# Side-chain replacements in a minibinder against a bacterial MIP18 family-like domain-containing protein

Our target was a bacterial MIP18 family-like domain-containing protein, possibly one domain of it: MATREEIVGVLKTCYDPEIPVNIWDLGLIYDLSQEDGKVKVQMTLTALGCPIGPVLAEEIRSKVRQLPGVEDVEVEIVFSPPWTPERLTDEGRLALQSMGYPV

The starting design was this 71-residue minibinder: NKRFRRKRRRFKRYLKRKYKKLYRKTKSGKKKEILLKMKESLLRFLERIKSEEELYFLQERVERFFYRFEQ

Predicted starting complex, target first:
Amino acid sequence: MATREEIVGVLKTCYDPEIPVNIWDLGLIYDLSQEDGKVKVQMTLTALGCPIGPVLAEEIRSKVRQLPGVEDVEVEIVFSPPWTPERLTDEGRLALQSMGYPV
Amino acid sequence: NKRFRRKRRRFKRYLKRKYKKLYRKTKSGKKKEILLKMKESLLRFLERIKSEEELYFLQERVERFFYRFEQ
């Protein structure tokens, strides 16, 4: 099994095309679990109807699957509860503030 | 289709040129690192998209980032 820290580290390499923060620090990951080598990622998007959602999900799936001890990855995109800037991590908020975002 | 692939290739070249320009203008090491990581992620996105709709959406979002970053 991969550690939570290893999985989070991979998620921190995945970026939103508009917002200069990785998807973990942006607060897009709602749930992360692993059972019997199967990783389940529940995530959202910052905008409804985003046509790149499936593309982002596949990037996550392929990268997380490469971790030792991971045999399968499921990525679920959810829209409830809706994402808000309050979900930013301290690191994500600091990065956005340094770039002039009003967060 | 050839038209989509050509548009994607042209946008990829544009992205590389634009990020290079932003990288040169950026003084903060942390911001430079973010620019590199975003560029790499966007290039991976471009390799996976399959339609003009996806391309136009990506172009619009990336242009919003460029506009804001250059302010």

Consider the site first. A target loop running from Tyr15 to Pro20 offered flat rings alongside acidic Asp16 and Glu18. Nearby, Pro51 led into a helix bearing hydrophobic Ile52, Val55 and Leu56, then acidic Glu58 and Glu59. Ser98, Met99 and Tyr101 formed another patch. The binder met these surfaces with its second and third helices.

Each trial made replacements in the best design so far, the incumbent. All structures and changes in binding were computed, with nothing measured.

## Trial 1: Alanine in place of Arg61

With alanine in place of Arg61, the modelled interaction got far weaker. The arginine had reached from the third helix to form a salt bridge with the target's Glu18. Alanine has neither the reach nor the charge, a likely reason why no reliable complex emerged.

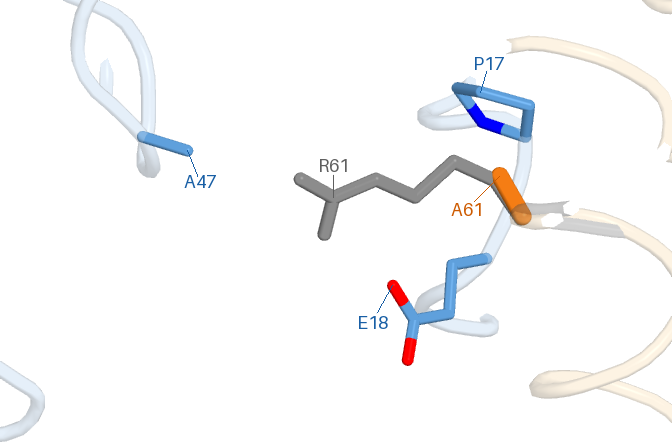
Alanine (orange) in place of Arg61 (gray), laid onto the earlier pose, with target Pro17, Glu18 and Ala47 in blue. Dashes in these pictures mark polar contacts in a single prediction; a bond that most other predictions lack is treated as absent in the text.

## Trial 2: Tyrosine in place of Ile34, lysine in place of Phe65

Tyrosine at 34 with lysine at 65 was predicted to be very harmful. Both original residues had touched target Pro20, with Ile34 also meeting Met99 and Phe65 meeting Glu18. The variant could not be placed confidently, and either replacement might have spoiled this packing.

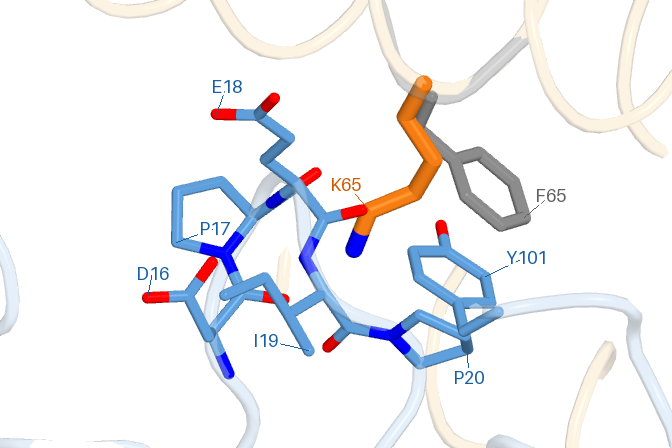
Lysine in place of Phe65, laid onto the earlier pose, with target Glu18, Pro20 and Tyr101.

## Trial 3: Glutamate in place of Arg68

Glutamate in place of Arg68 greatly weakened the modelled interaction. Arginine had rested against target Tyr101 and hydrogen-bonded to the backbone of Gly100. A shorter, negative side chain presumably could not stand in, though there was no dependable structure to inspect.

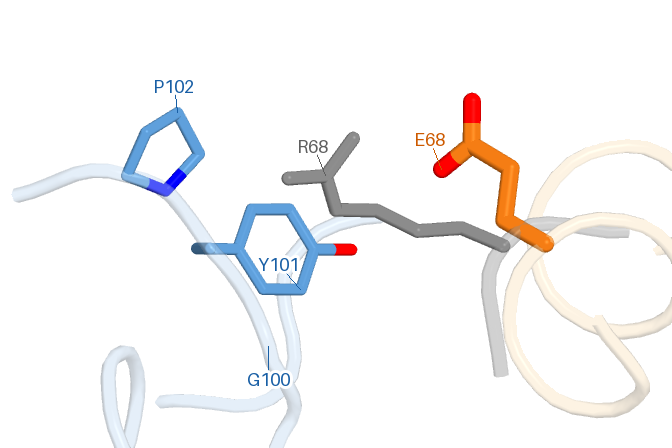
Glutamate in place of Arg68, with target Gly100, Tyr101 and Pro102.

## Trial 4: Leucine in place of Phe57

Leucine in place of Phe57 was predicted to be harmless, though no improvement, so the incumbent stayed. The ring had covered target Cys50, Pro51 and Ile52, while leucine reached only Pro51. New salt bridges from binder Arg61 and Arg64 to the target's acidic loop may have compensated.

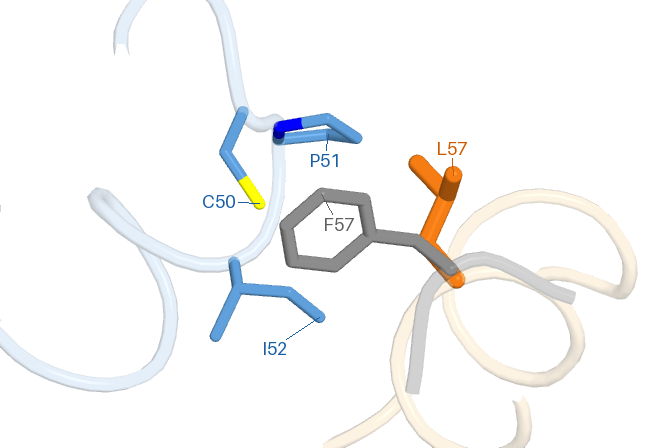
Leucine in place of Phe57, with target Cys50, Pro51 and Ile52.

## Trial 5: Tryptophan in place of Ile34

The modelled interaction became far weaker with tryptophan in place of Ile34, and the binder's position became uncertain. Isoleucine had fitted against target Pro20 and Met99. Perhaps there was no room for a large ring, which would also fit the earlier tyrosine result.

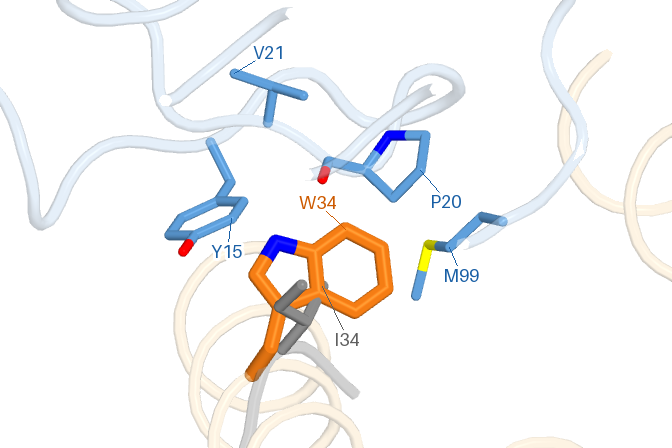
Tryptophan in place of Ile34, laid onto the earlier pose, with target Tyr15, Pro20 and Met99.

## Trial 6: Lysine in place of Arg48, glutamine in place of Arg68

Together, lysine at 48 and glutamine at 68 were predicted to be very harmful. Arg48 had lain along the target's helix and hydrogen-bonded to its Ser62, while Arg68 had bonded to target Gly100. No trustworthy complex remained, and the two effects could not be separated.

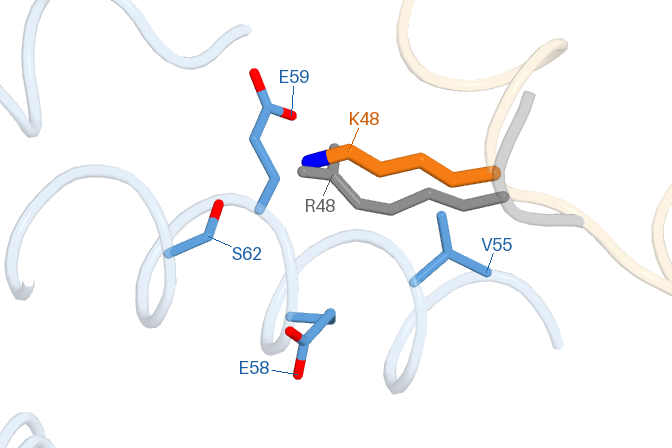
Lysine in place of Arg48, with target Val55, Glu58, Glu59 and Ser62.

## Trial 7: Glutamine in place of Glu54

With glutamine in place of Glu54, the modelled interaction got stronger, and this became the incumbent. Glutamate had only grazed target Pro51, Ile52 and Val55. Glutamine settled against Pro51 and hydrogen-bonded to its backbone. An amide can donate a hydrogen bond where a carboxylate cannot, which plausibly explains the gain. Binder Arg44 also gained a bond to the backbone of target Thr13.

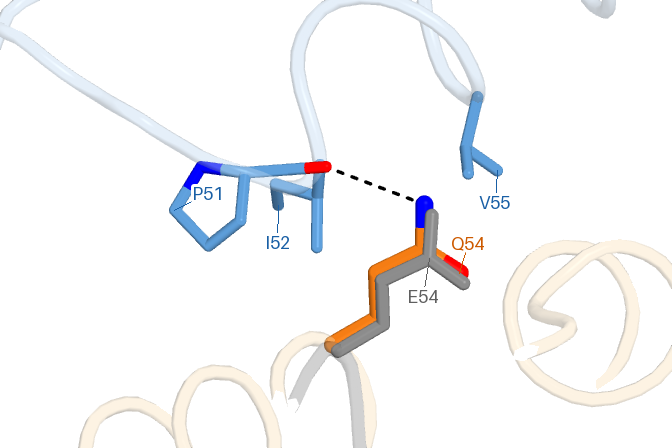
Glutamine in place of Glu54, with target Pro51, Ile52 and Val55.

## Trial 8: Histidine in place of Arg48, valine in place of Phe65

Histidine at 48 with valine at 65 left the modelled interaction far weaker, with no convincing arrangement. In the incumbent, Arg48 touched target Val55, and Phe65 covered target Glu18 and Pro20. Valine may have been too small, but this pair alone could not show that.

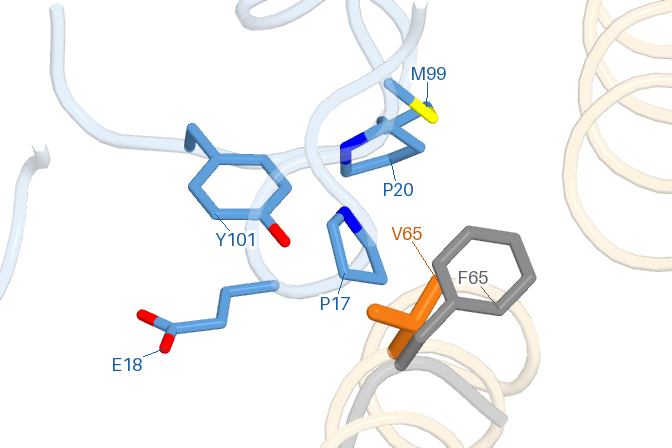
Valine in place of Phe65, with target Glu18, Pro20 and Tyr101.

## Trial 9: Leucine in place of Lys37, tyrosine in place of Phe69

The prediction for leucine at 37 with tyrosine at 69 was very harmful. Lys37 had leaned on target Tyr15, and Phe69 on target Met99. Either the lost lysine or the added hydroxyl could have mattered; the complex was too uncertain to say.

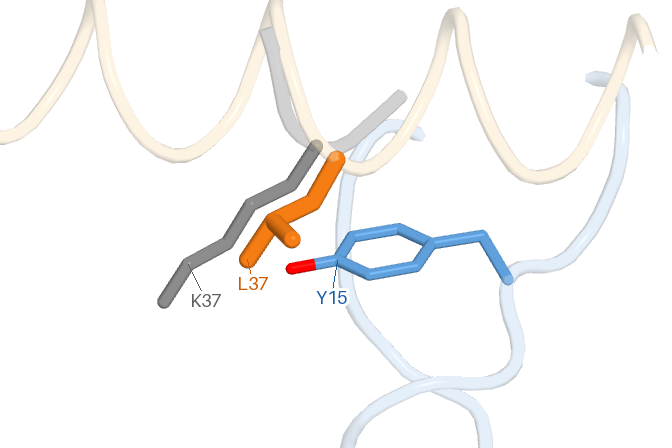
Leucine in place of Lys37, with target Tyr15.

## Trial 10: Leucine in place of Lys37, lysine in place of Arg61

Leucine at 37, now with lysine at 61, again made the modelled interaction far weaker. The original residues had engaged target Tyr15 and Glu18, respectively. Keeping a positive charge at 61 was not enough to preserve a credible complex in this pair.

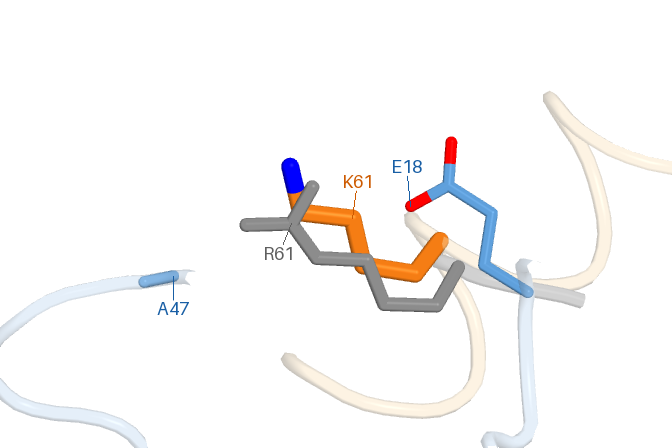
Lysine in place of Arg61, laid onto the earlier pose, with target Glu18 and Ala47.

## Trial 11: Threonine in place of Lys37

Threonine in place of Lys37 was predicted to be very harmful by itself, leaving no reliable placement. Lysine's long, flexible chain can lie across an aromatic ring such as target Tyr15. Threonine is short and less comfortable in a helix, and either property might have hurt.

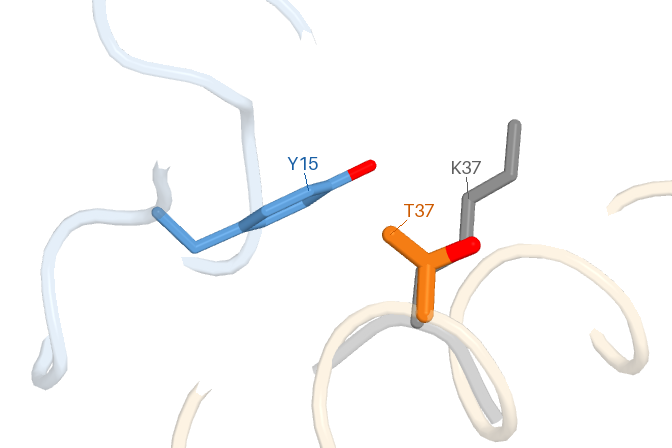
Threonine in place of Lys37, with target Tyr15.

## Trial 12: Valine in place of Lys37

Valine in place of Lys37 weakened the modelled interaction, though less severely. It still touched target Tyr15, but binder Ser41 lost its bond to that residue's backbone, and binder Lys31 and Ile34 lost packing against Met99 and Pro20, respectively. A branched side chain seemed to unsettle the second helix's fit.

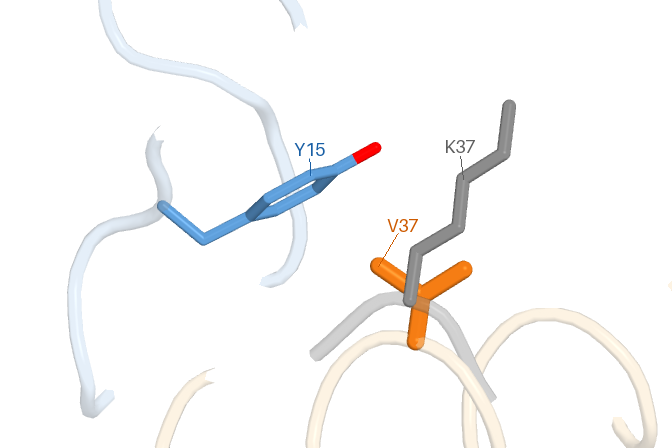
Valine in place of Lys37, with target Tyr15.

## Trial 13: Leucine in place of Phe45, glutamate in place of Phe57

Leucine at 45 with glutamate at 57 made the modelled interaction far stronger, and both joined Gln54 in the incumbent. Leucine kept the old contacts with target Val55 and Leu56 and added Glu59. Glutamate retained target Pro51 and Ile52 but gave up Cys50.

Elsewhere, binder Lys31 regained its bond to the backbone of target Ser98, Leu42 met target Pro17, and Arg44 rested against target Glu59. Smaller side chains may have let the helices seat better, but neither replacement could take the credit alone.

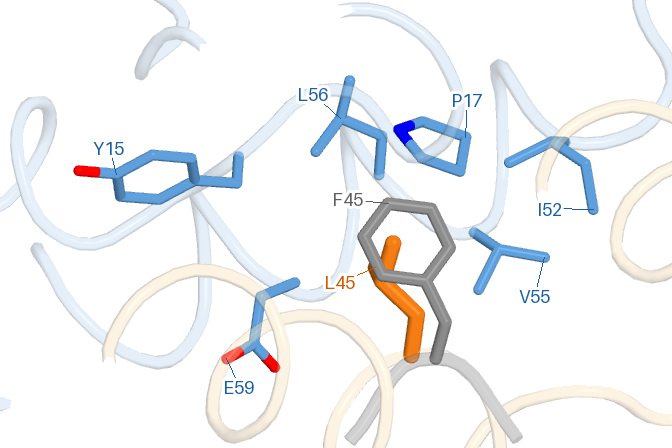
Leucine in place of Phe45, with target Val55, Leu56 and Glu59.

## Trial 14: Histidine in place of Arg48

Histidine in place of Arg48 was predicted to be harmless, and the incumbent stood. Arginine's salt bridge with target Glu59 became a hydrogen bond, and its contacts with Val55 and Ser62 disappeared. This cast suspicion on valine in trial 8, although the incumbent had since changed.

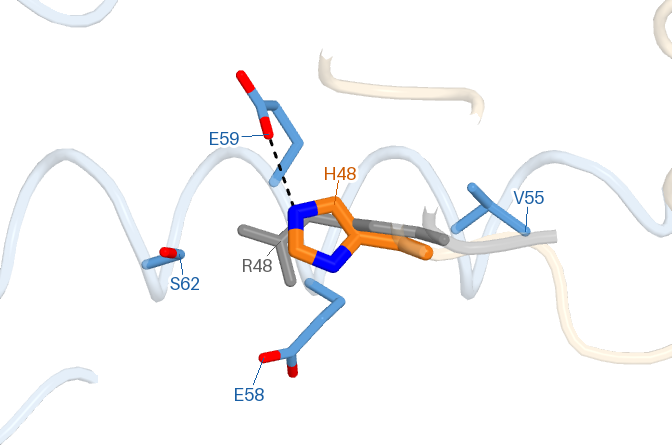
Histidine in place of Arg48, with target Val55, Glu58, Glu59 and Ser62.

## Trial 15: Phenylalanine in place of Lys31, alanine in place of Phe69

The modelled interaction got weaker with phenylalanine at 31 and alanine at 69. Phe31 still touched target Met99 but lacked lysine's bond to Ser98. Ala69 made no steady contact, and binder Ile34 also left Met99. Thinner coverage of this patch was the likely cost.

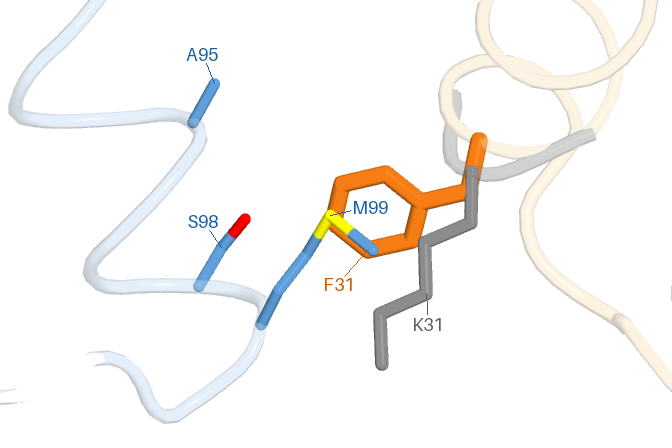
Phenylalanine in place of Lys31, with target Ala95, Ser98 and Met99.

## Trial 16: Threonine in place of Lys37, alanine in place of Arg61

Combining threonine at 37 and alanine at 61 was predicted to be very harmful, as each had been alone. Threonine touched target Thr13 as well as Tyr15. Alanine kept only target Pro17, losing arginine's salt bridges to Asp16 and Glu18 and its hydrogen bond to Thr46, a loss that probably contributed.

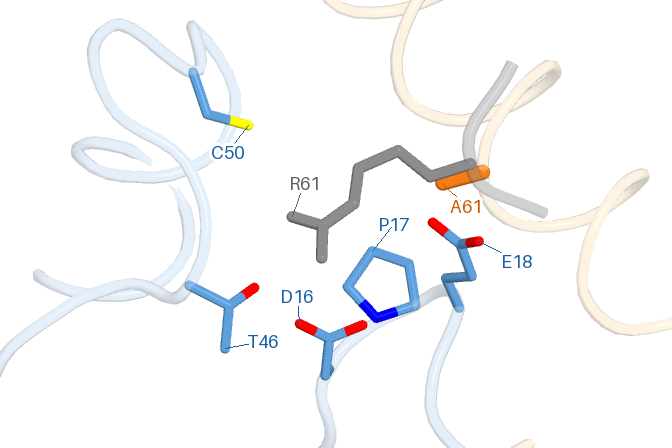
Alanine in place of Arg61, with target Asp16, Pro17, Glu18 and Thr46.

## Trial 17: Alanine in place of Leu42, threonine in place of Arg68

Alanine at 42 with threonine at 68 weakened the modelled interaction. Alanine lost leucine's contact with target Pro17, while threonine still touched target Tyr101. Binder Arg44 and Leu45 also stopped packing against target Glu59, suggesting a wider shift that either replacement could have caused.

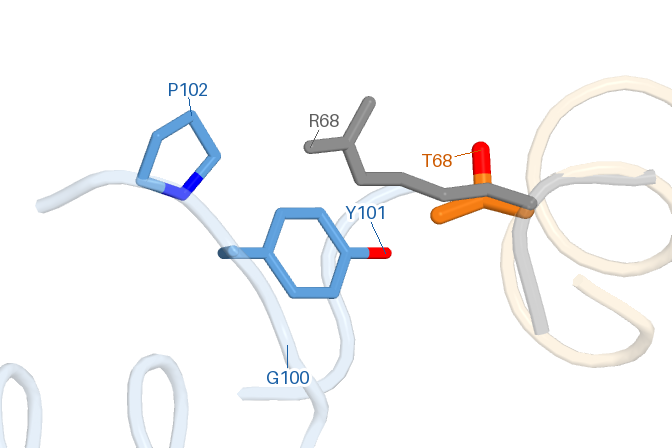
Threonine in place of Arg68, with target Gly100, Tyr101 and Pro102.

## Trial 18: Phenylalanine in place of Arg48

With phenylalanine in place of Arg48, the modelled interaction was essentially unchanged, and arginine stayed. The ring lay against target Glu58, Glu59 and Ser62. Salt bridges to Glu59 vanished, perhaps offset by new hydrogen bonds from binder Ser41 and Arg44.

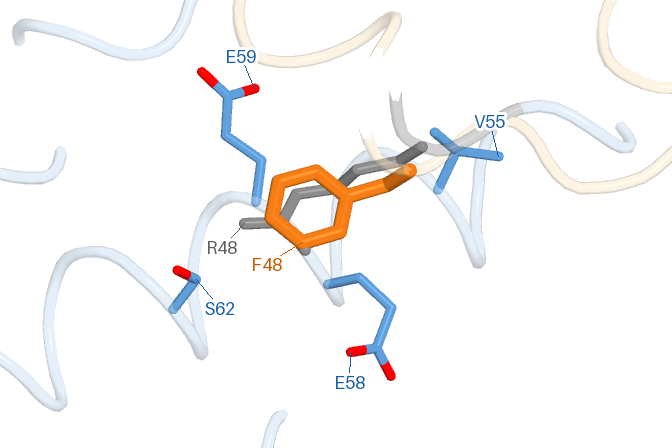
Phenylalanine in place of Arg48, with target Val55, Glu58, Glu59 and Ser62.

## What the predictions favored

The best design came from trial 13, and its modelled interaction was far stronger than at the start. It carried leucine in place of Phe45, glutamine in place of Glu54 and glutamate in place of Phe57: NKRFRRKRRRFKRYLKRKYKKLYRKTKSGKKKEILLKMKESLLRLLERIKSEEQLYELQERVERFFYRFEQ

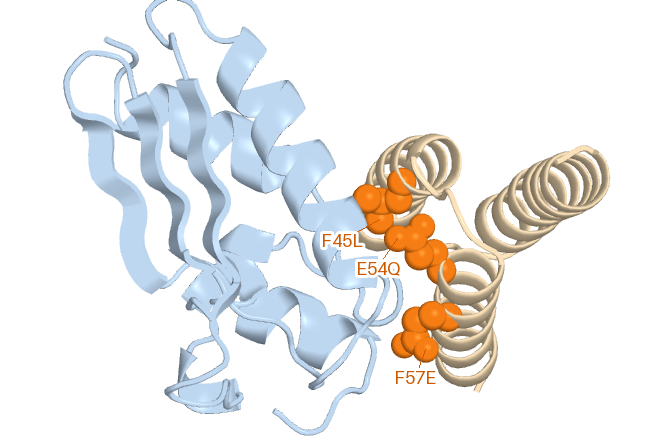
The final complex, with the target pale blue, the binder pale orange and the replaced side chains as orange spheres.

So what did this target want? Around its Tyr15 loop, the predictions favored a binder with arginine at 61 facing the acids, lysine at 37 against the tyrosine, and compact isoleucine at 34. They also favored arginine at 68, beside target Tyr101. Binder Lys31, Leu42, Phe65 and Phe69 looked worth keeping, though they were only changed in pairs.

Near target Pro51 and its helix, the predictions favored a neutral amide at 54, and leucine at 45 together with glutamate at 57. Position 48 tolerated histidine or phenylalanine. The replacements to avoid, by these predictions, were a bulky ring at 34, a short branched side chain at 37, alanine at 61 and a negative charge at 68.